# Reading nanobody mutations against a Hymenobacter protein

The target is a secretion system C-terminal sorting domain-containing protein from Hymenobacter.

Target sequence: MSIPAAIAQPATKPTAKTALEEKSLLVFPNPSTGIVHISISGAEGRKMELRILNVIGTVIYRESLTELNDRFTKTLDLSKFASGLYYVKLESDESSTMRKLVIR

Starting nanobody: QVQLVESGGGMVQPGGSLRLSCAASGFIVISSTMSWVRRAPGKGPEWVSSILEGGGERLYADSVKGRFTISRDNAKNTLYLQMNSLKPEDTALYYCAKDKITENEMSADWGQGTQVTVSS

Predicted complex (target, then binder):
């Protein structure tokens, strides 16, 4: 009897641990004067969509992130947008994470 | 079931003041980010002000900053918007909104709105 190269029990473990890594979204500084740094970890090998929305749901920024390494960083200049409350949303097929962002 | 009922609108002359109220039921106002949004005739919705849950940081659109004040009364579970130095361009139907804080959907529950008309 040969055991295939495949591991007998693939990842059975709980969505909660995976969700915590997929929620490794940092947005700083917050509040910001317009220059915003976005750091994403735990996204290796996934397709992600990054969106920034205002309170009424209008998307003011979007970017498809493909073939990411485990760590990704991006700097955005949002100084042309009005001061106020925004939402930074990071989505994949299996997860969604959101952070509030205040621009002043 | 979430329910939001706006009131306090009316007709006022330029330079006047009004206080809008938003009575909330089905949730605790302090536990949600609450917003005022307005829709002027023939225009899409425009964000006016928000108060964040918990500590209550208050945010204003540039067009109303210094003239409008958002607040809430947690004992009455009611959100307010004090509007001073009103201008004709403030004429709109004003709504309060509760933002959901779920990871899967960003949506707002809206009330019916209260009309503010600023004219001579």
């Amino acid at each position: 009897m040969s055991i295939p190269a495949a591991i007998a029990q693939p990842a059975t473990k709980p969505t909660a641990k995976t969700a915590l890594e997929e929620k490794s979204l940092l947005v700083f500084p917050n509040p910001s004067t317009g220059i915003v740094h976005i750091s994403i970890s735990g996204a290796e090998g996934r397709k992600m969509e990054l969106r920034i929305l205002n309170v009424i749901g209008t998307v003011i920024y979007r970017e498809s992130l493909t073939e990411l390494n485990d760590r990704f960083t991006k700097t955005l200049d949002l100084s042309k947008f009005a001061s106020g409350l925004y939402y930074v949303k990071l989505e994949s097929d299996e997860s969604s994470t959101m952070r509030k962002l205040v621009i002043r | 079931q979430v329910q939001l009922v706006e009131s306090g609108g009316g007709m006022v002359q330029p330079g006047g003041s009004l206080r809008l109220s938003c009575a909330a039921s089905g949730f605790i106002v302090i536990s949600s980010t609450m917003s005022w949004v307005r829709r002027a005739p023939g225009k899409g919705p425009e964000w006016v002000s928000s108060i964040l849950e918990g500590g209550g940081e208050r945010l204003y659109a540039d067009s109303v900053k210094g003239r409008f004040t958002i607040s809430r009364d947690n004992a009455k579970n009611t959100l307010y918007l004090q509007m001073n130095s009103l201008k004709p361009e403030d004429t709109a139907l004003y709504y309060c909104a509760k933002d959901k804080i779920t990871e899967n959907e960003m949506s707002a529950d809206w009330g019916q709105g209260t009309q503010v008309t600023v004219s001579s």

All structures and binding outcomes described here are computed predictions, not measurements.

## Trial 1: Asp99Glu and Ile101Leu

Together, the CDR3 mutations Asp99Glu and Ile101Leu are predicted to improve binding over the starting nanobody. The longer Glu99 keeps a hydrogen bond to target Tyr87, rests against that residue and forms a salt bridge with target Lys100. Ile101 only grazes target Met98, whereas Leu101 packs against Met98 and Tyr87.

The binder shifts, its Thr33 gaining a hydrogen bond to target Lys100 and its Met106 leaving target Leu53. Charge pairing and hydrophobic packing may both help. Both mutations enter the parent sequence, the best design so far, on which the next trial builds.

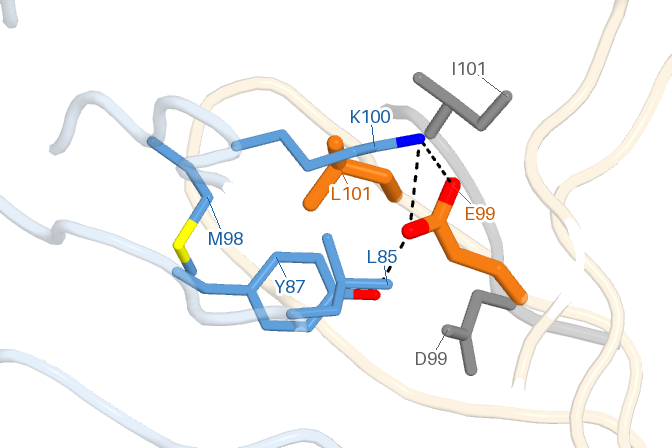
Asp99Glu and Ile101Leu near target Leu85, Tyr87, Met98 and Lys100 (blue), with old side chains (gray) overlaid on the pose of the new ones (orange). Only one of the repeated predictions is pictured each time, with dashes for its possible hydrogen bonds; a bond that most other predictions lack is treated as absent in the text.

## Trial 2: Glu57Leu, Glu103Ala and Glu105Trp

Combining Glu57Leu in CDR2 with Glu103Ala and Glu105Trp in CDR3 is computed to be favorable. Position 57 trades a salt bridge with target Arg104 for faint contact with Val102 and Arg104. Positions 103 and 105, formerly skimming target Ser96, Thr97, Met98 and Lys89, now brush only Lys89. The binder moves, and its Thr33 loses its hydrogen bond. These contacts do not explain the gain, but all three mutations carry forward.

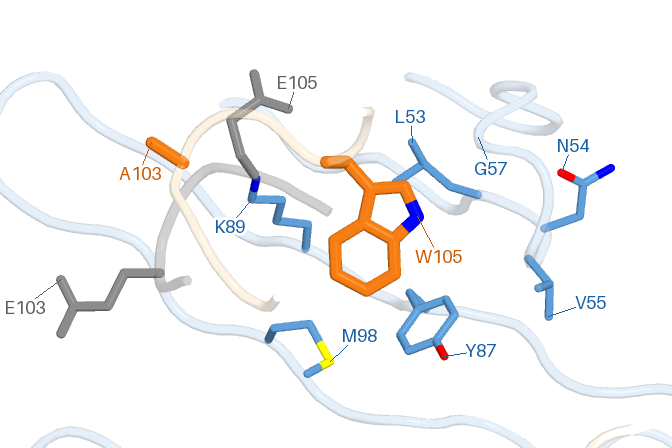
Glu103Ala and Glu105Trp near target Tyr87, Lys89 and Met98, with the old binder overlaid on the new pose.

## Trial 3: Gly55Ser and Trp105Asp

Gly55Ser in CDR2 with Trp105Asp in CDR3 is predicted to impair binding. Binder position 55 has no lasting contact before or after, while Asp105 loses tryptophan's light touch on target Lys89 as the pose shifts. Such small contact changes leave the cause unclear, and the parent sequence stays.

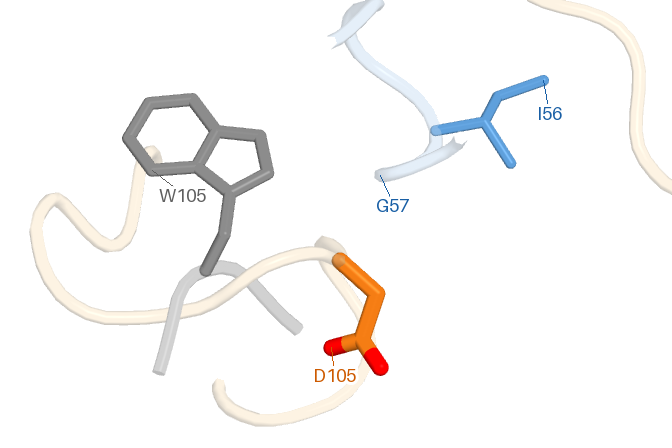
Trp105Asp with target Ile56 and Gly57, the old binder overlaid on the new pose.

## Trial 4: Ser50Arg and Ala103Val

Ser50Arg in CDR2 plus Ala103Val in CDR3 is computed to be strongly unfavorable, and the variant cannot be placed reliably on the target. In the parent sequence, Ser50 grazes target Val55 and Leu85, and Ala103 grazes target Lys89. A long, charged arginine plausibly fits poorly beside those hydrophobic residues, although valine may contribute. Neither is kept.

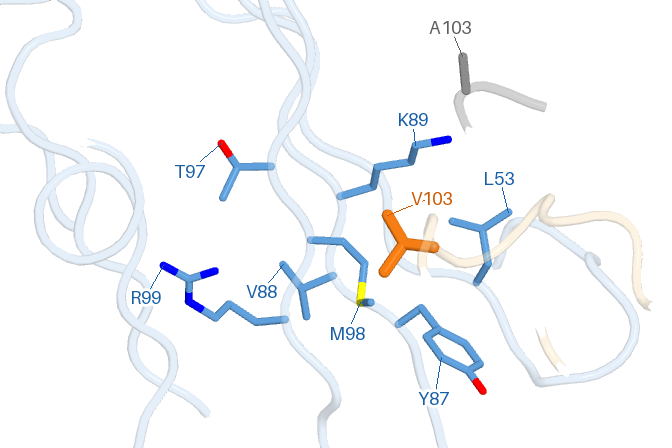
Ala103Val overlaid on the parent pose, near target Tyr87, Lys89, Thr97 and Met98.

## Trial 5: Thr33Ile, Leu59Met and Leu101Ile

Thr33Ile, Leu59Met and Leu101Ile, one in each CDR, are predicted to impair binding greatly, leaving no dependable model of the complex. In the parent sequence, Thr33 lightly meets target Leu85, Tyr87 and Lys100, Leu59 rests on target Leu85 and Val102, and Leu101 covers target Tyr87 and Met98. A new shape at any of these sites could disturb the fit, and the set is dropped.

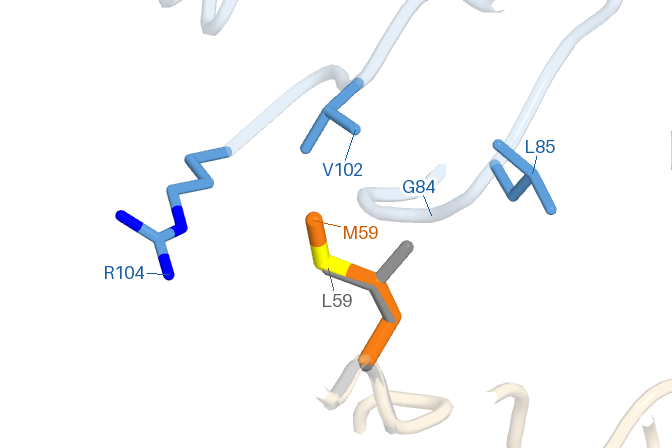
Leu59Met overlaid on the parent pose, near target Gly84, Leu85, Val102 and Arg104.

## Trial 6: Glu99Arg

Glu99Arg in CDR3 is computed to be highly unfavorable and is rejected. No reliable pose emerges, but the contacts of Glu99 suggest why. It hydrogen-bonds to target Tyr87 and pairs with target Lys100, so arginine would replace that salt bridge with a bulkier, repelling charge.

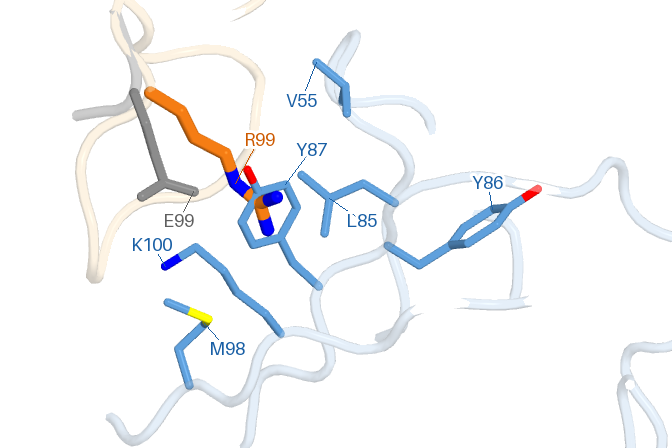
Glu99Arg overlaid on the parent pose, near target Tyr87, Met98 and Lys100.

## Trial 7: Thr33Ile

On its own, Thr33Ile in CDR1 is predicted to impair binding severely, with no trustworthy placement of the binder. Isoleucine puts an ethyl group in place of threonine's hydroxyl, probably crowding target Leu85, Tyr87 and Lys100 while removing a potential hydrogen-bond partner. This discarded mutation could account for trial 5, though that does not clear the other two.

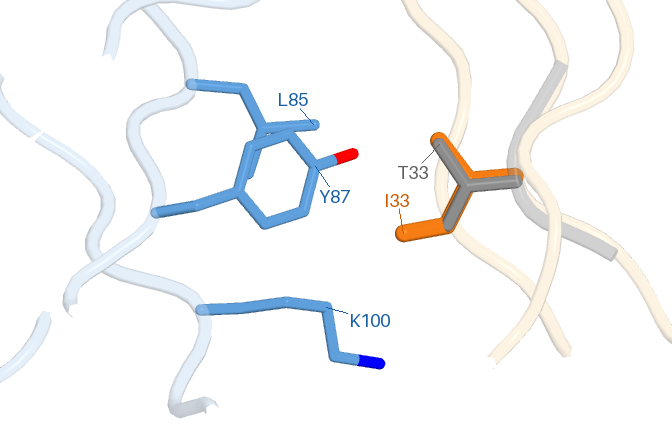
Thr33Ile beside target Leu85, Tyr87 and Lys100.

## Trial 8: Gly54Asn

Gly54Asn in CDR2 is computed to be roughly neutral. Neither residue makes a persistent target contact, so the added amide apparently has little to offer or disturb. The parent sequence keeps glycine.

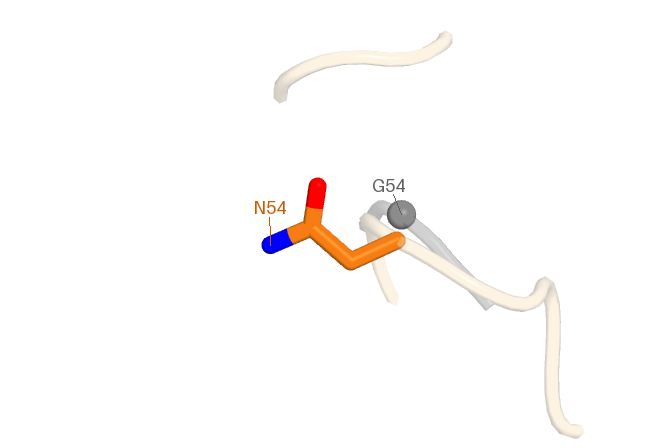
Gly54Asn, with no target residue close enough to draw.

## Trial 9: Leu59Tyr

The CDR2 mutation Leu59Tyr is predicted to impair binding sharply, and the variant finds no convincing pose. Leu59 nestles against target Leu85 and Val102, where a larger, rigid ring with a polar tip may not fit. Leucine stays.

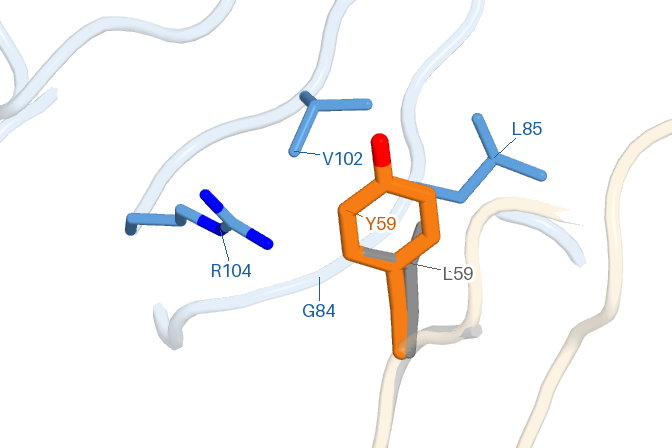
Leu59Tyr overlaid on the parent pose, near target Gly84, Leu85, Val102 and Arg104.

## Trial 10: Trp105Glu

Trp105Glu, which restores the starting residue in CDR3, is predicted to improve binding and joins the parent sequence. The side chain merely exchanges faint contact with target Lys89 for faint contact with Pro10 and Met98. As the pose adjusts, however, binder Thr33 regains its hydrogen bond to target Lys100, binder Leu101 packs against that lysine, and framework Pro45 meets target Pro4.

The benefit therefore seems indirect. It also suggests that trial 2 gains despite its tryptophan: a favorable group can hide an unfavorable member.

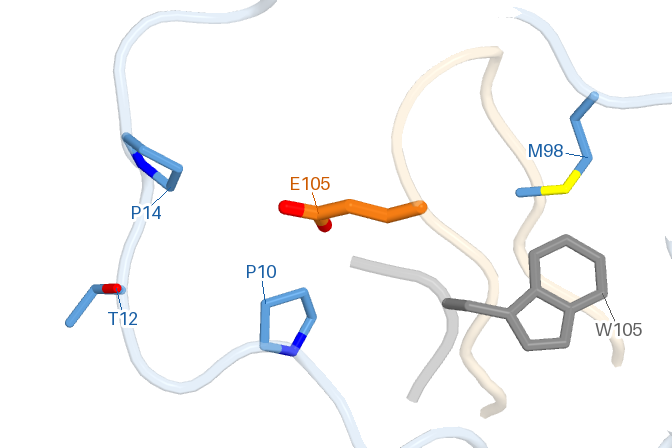
Trp105Glu near target Pro10, Thr12, Pro14 and Met98, with the old binder overlaid on the new pose.

## Trial 11: Leu57Trp and Ser107Leu

Pairing Leu57Trp in CDR2 with Ser107Leu in CDR3 is computed to be unfavorable. Trp57 keeps leucine's contact with target Val102 and adds Pro31, while position 107 goes from skimming target Ile7 and Gln9 to lying against Val55.

The binder moves, and its Ala103 gains a backbone hydrogen bond to target Lys89, but its Pro45, Leu101 and Ala103 lose their packing against target Pro4, Lys100 and Ala19, respectively. Those losses may outweigh the gains, and neither mutation is retained.

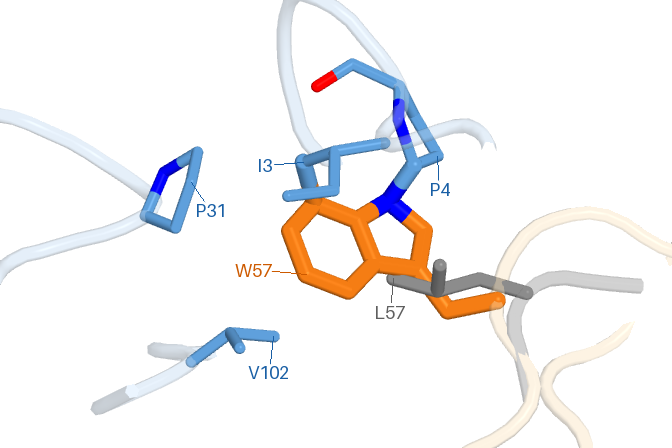
Leu57Trp near target Ile3, Pro4, Pro31 and Val102, with the old binder overlaid on the new pose.

## Trial 12: Leu57Ile

Leu57Ile in CDR2 leaves predicted binding about the same. Isoleucine gives up the packing against target Val102 and only brushes Arg104, suggesting that this packing contributes little. Leu57 remains in the parent sequence.

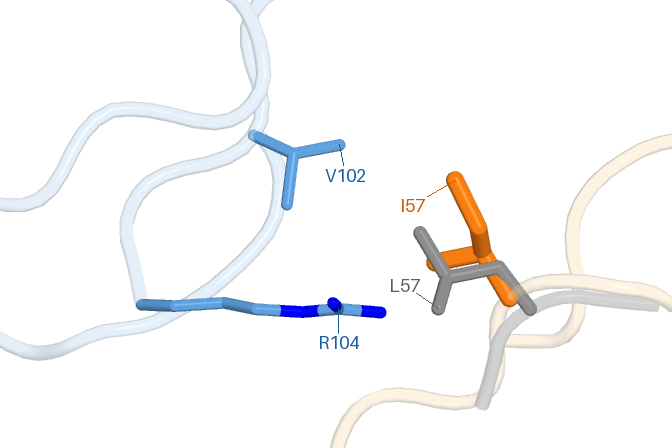
Leu57Ile beside target Val102 and Arg104.

## Trial 13: Ser50Tyr

Ser50Tyr in CDR2 is computed to be strongly unfavorable and yields no reliable complex. Serine, which is kept, makes only glancing contact with target Leu85. Taken with the arginine variant in trial 4, this suggests there is little room here for a large side chain.

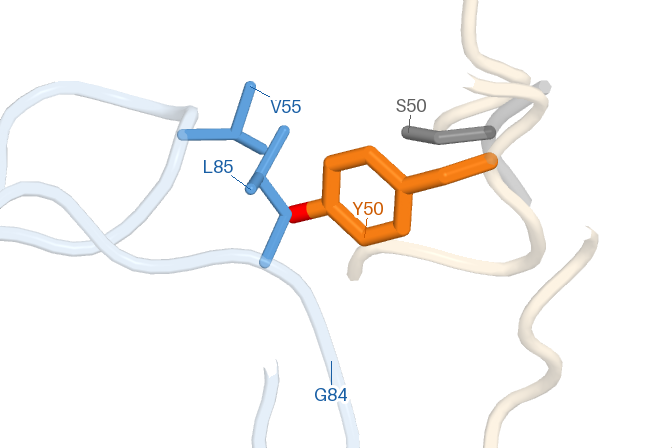
Ser50Tyr beside target Val55, Gly84 and Leu85.

## Trial 14: Ala108Leu

Ala108Leu in CDR3 is predicted to improve binding and carries forward. Alanine skims target Ile7, Ala8 and Gln9, whereas leucine settles against target Val55. Covering this hydrophobic residue apparently outweighs the packing lost between framework Pro45 and target Pro4, and between binder Trp110 and target Ile3 and Ile7.

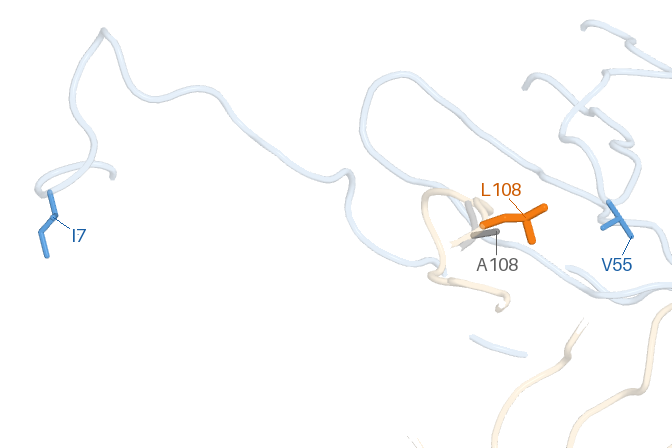
Ala108Leu with target Ile7 and Val55.

## Trial 15: Glu53Tyr and Leu108Met

Glu53Tyr in CDR2 with Leu108Met in CDR3 is computed to be highly unfavorable. Tyr53 loses the salt bridge to target Lys100 and finds no steady replacement, while Met108 still rests on target Val55. Binder Met106 gains contact with target Met98, but binder Leu101, Ala103 and Asn104 lose interactions with target Lys100, Ala19 and Lys17, respectively. The missing salt bridge is a plausible cause, though it is not tested alone. Both mutations are dropped.

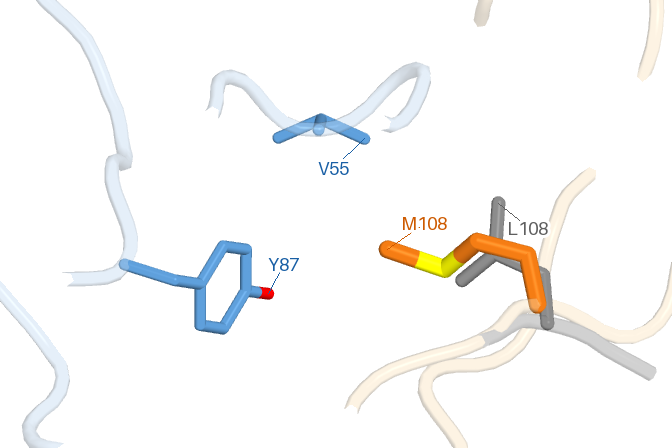
Leu108Met beside target Val55 and Tyr87.

## Trial 16: Glu53Ala, Glu99Trp and Leu101Pro

Glu53Ala in CDR2, with Glu99Trp and Leu101Pro in CDR3, is predicted to impair binding greatly, and no credible pose remains. The set removes both carboxylates that pair with target Lys100, along with the leucine covering target Tyr87, Met98 and Lys100. Proline may also distort the loop. Any of these could be responsible, and the parent sequence is unchanged.

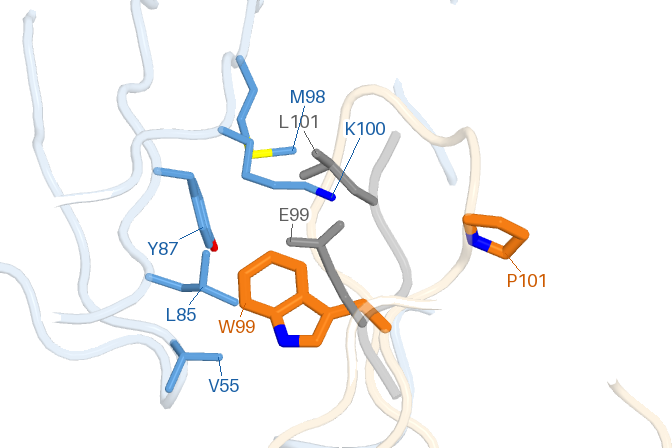
Glu99Trp and Leu101Pro near target Val55, Leu85, Tyr87, Met98 and Lys100.

## Trial 17: Asn104Asp

Asn104Asp in CDR3 is computed to be about neutral and is not adopted. Asparagine lies against target Ala16 and Lys17 and hydrogen-bonds to the latter's backbone. Aspartate instead bonds to target Ser96 and approaches the like charge of target Glu91. Both use their own backbone to bond to target Lys89, and the gains and losses seem to cancel.

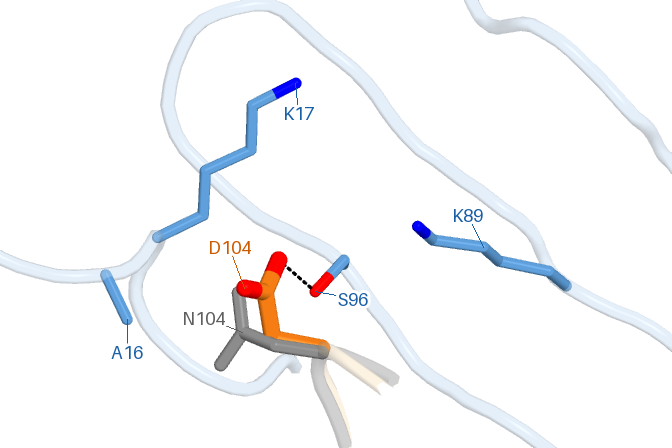
Asn104Asp among target Ala16, Lys17, Lys89 and Ser96.

## Trial 18: Ala103Ser, Asn104Asp and Met106Val

The CDR3 combination of Ala103Ser, Asn104Asp and Met106Val is predicted to impair binding and is set aside. The loop's backbone hydrogen bonds to target Ser96 and Lys89 survive, but its contacts with target Ala16, Lys17 and Ala19 disappear. Binder position 106 stays on target Tyr87 while exchanging Val55 for Met98. Since Asn104Asp alone is about neutral, the cost probably comes from the other mutations or from the combination.

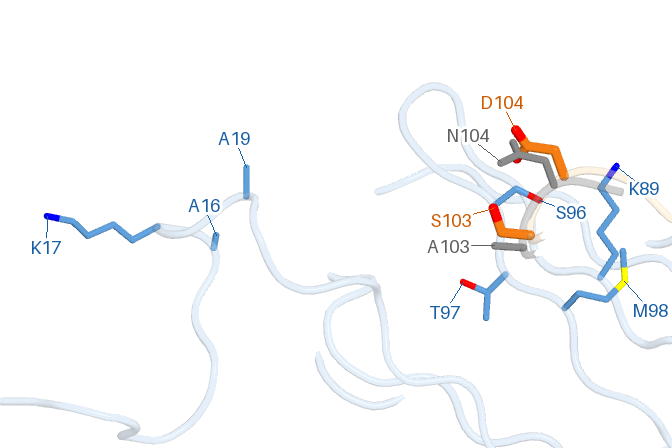
Asn104Asp and Ala103Ser near target Ala16, Lys17, Ala19, Lys89 and Ser96.

## Trial 19: Leu108Asp

Leu108Asp in CDR3 is computed to be strongly unfavorable, so leucine stays. Aspartate loses contact with target Val55, probably because a charged group is a poor partner for a hydrophobic surface. The disturbance spreads: binder Thr33 and Glu99 lose their hydrogen bonds to target Lys100 and Tyr87, respectively, and binder Leu101 no longer rests on that lysine.

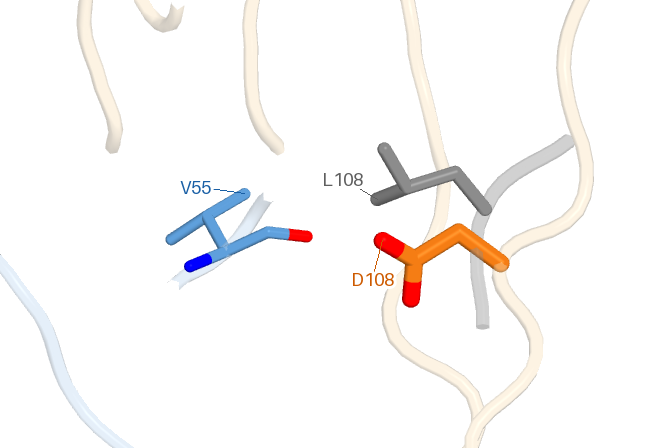
Leu108Asp with target Val55.

## What this target wants from a binder

The best design overall comes from trial 14. It carries Glu57Leu, Asp99Glu, Ile101Leu, Glu103Ala and Ala108Leu, and is predicted to bind far better than the start, through a confidently modelled interface.

Final nanobody: QVQLVESGGGMVQPGGSLRLSCAASGFIVISSTMSWVRRAPGKGPEWVSSILEGGGLRLYADSVKGRFTISRDNAKNTLYLQMNSLKPEDTALYYCAKEKLTANEMSLDWGQGTQVTVSS

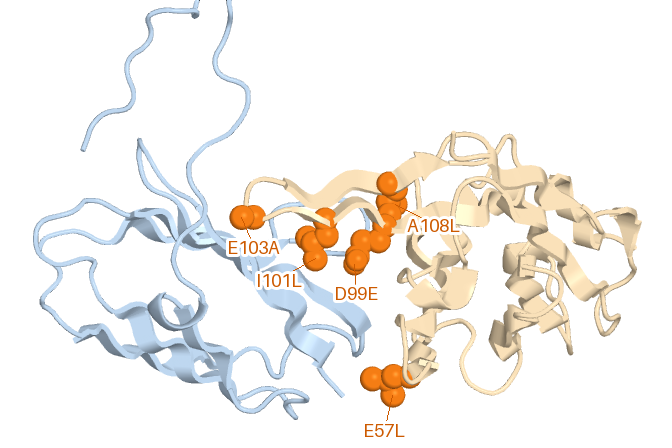
The final complex, with the target pale blue, the binder pale orange and side chains that differ from the start as orange spheres.

The predictions favor acidic and polar partners around target Lys100: binder Glu53 and Glu99 for salt bridges, and Thr33 for a hydrogen bond. Glu99 also bonds to target Tyr87.

Around this center they favor hydrophobic packing, with binder Leu101 on target Tyr87 and Met98, binder Met106 and Leu108 on target Val55, and binder Leu59 on target Leu85 and Val102. Framework Val37, Pro45 and Trp47 cover target Ile56, although no trial varies them. The backbone of binder residues 103 and 104 adds hydrogen bonds to target Ser96 and Lys89.

Binder positions 54, 57 and 104 tolerate the modest single changes tried, and glutamate is preferred to tryptophan at 105. The predictions argue against bulk at 50, isoleucine at 33, tyrosine at 59, positive charge at 99 and negative charge at 108.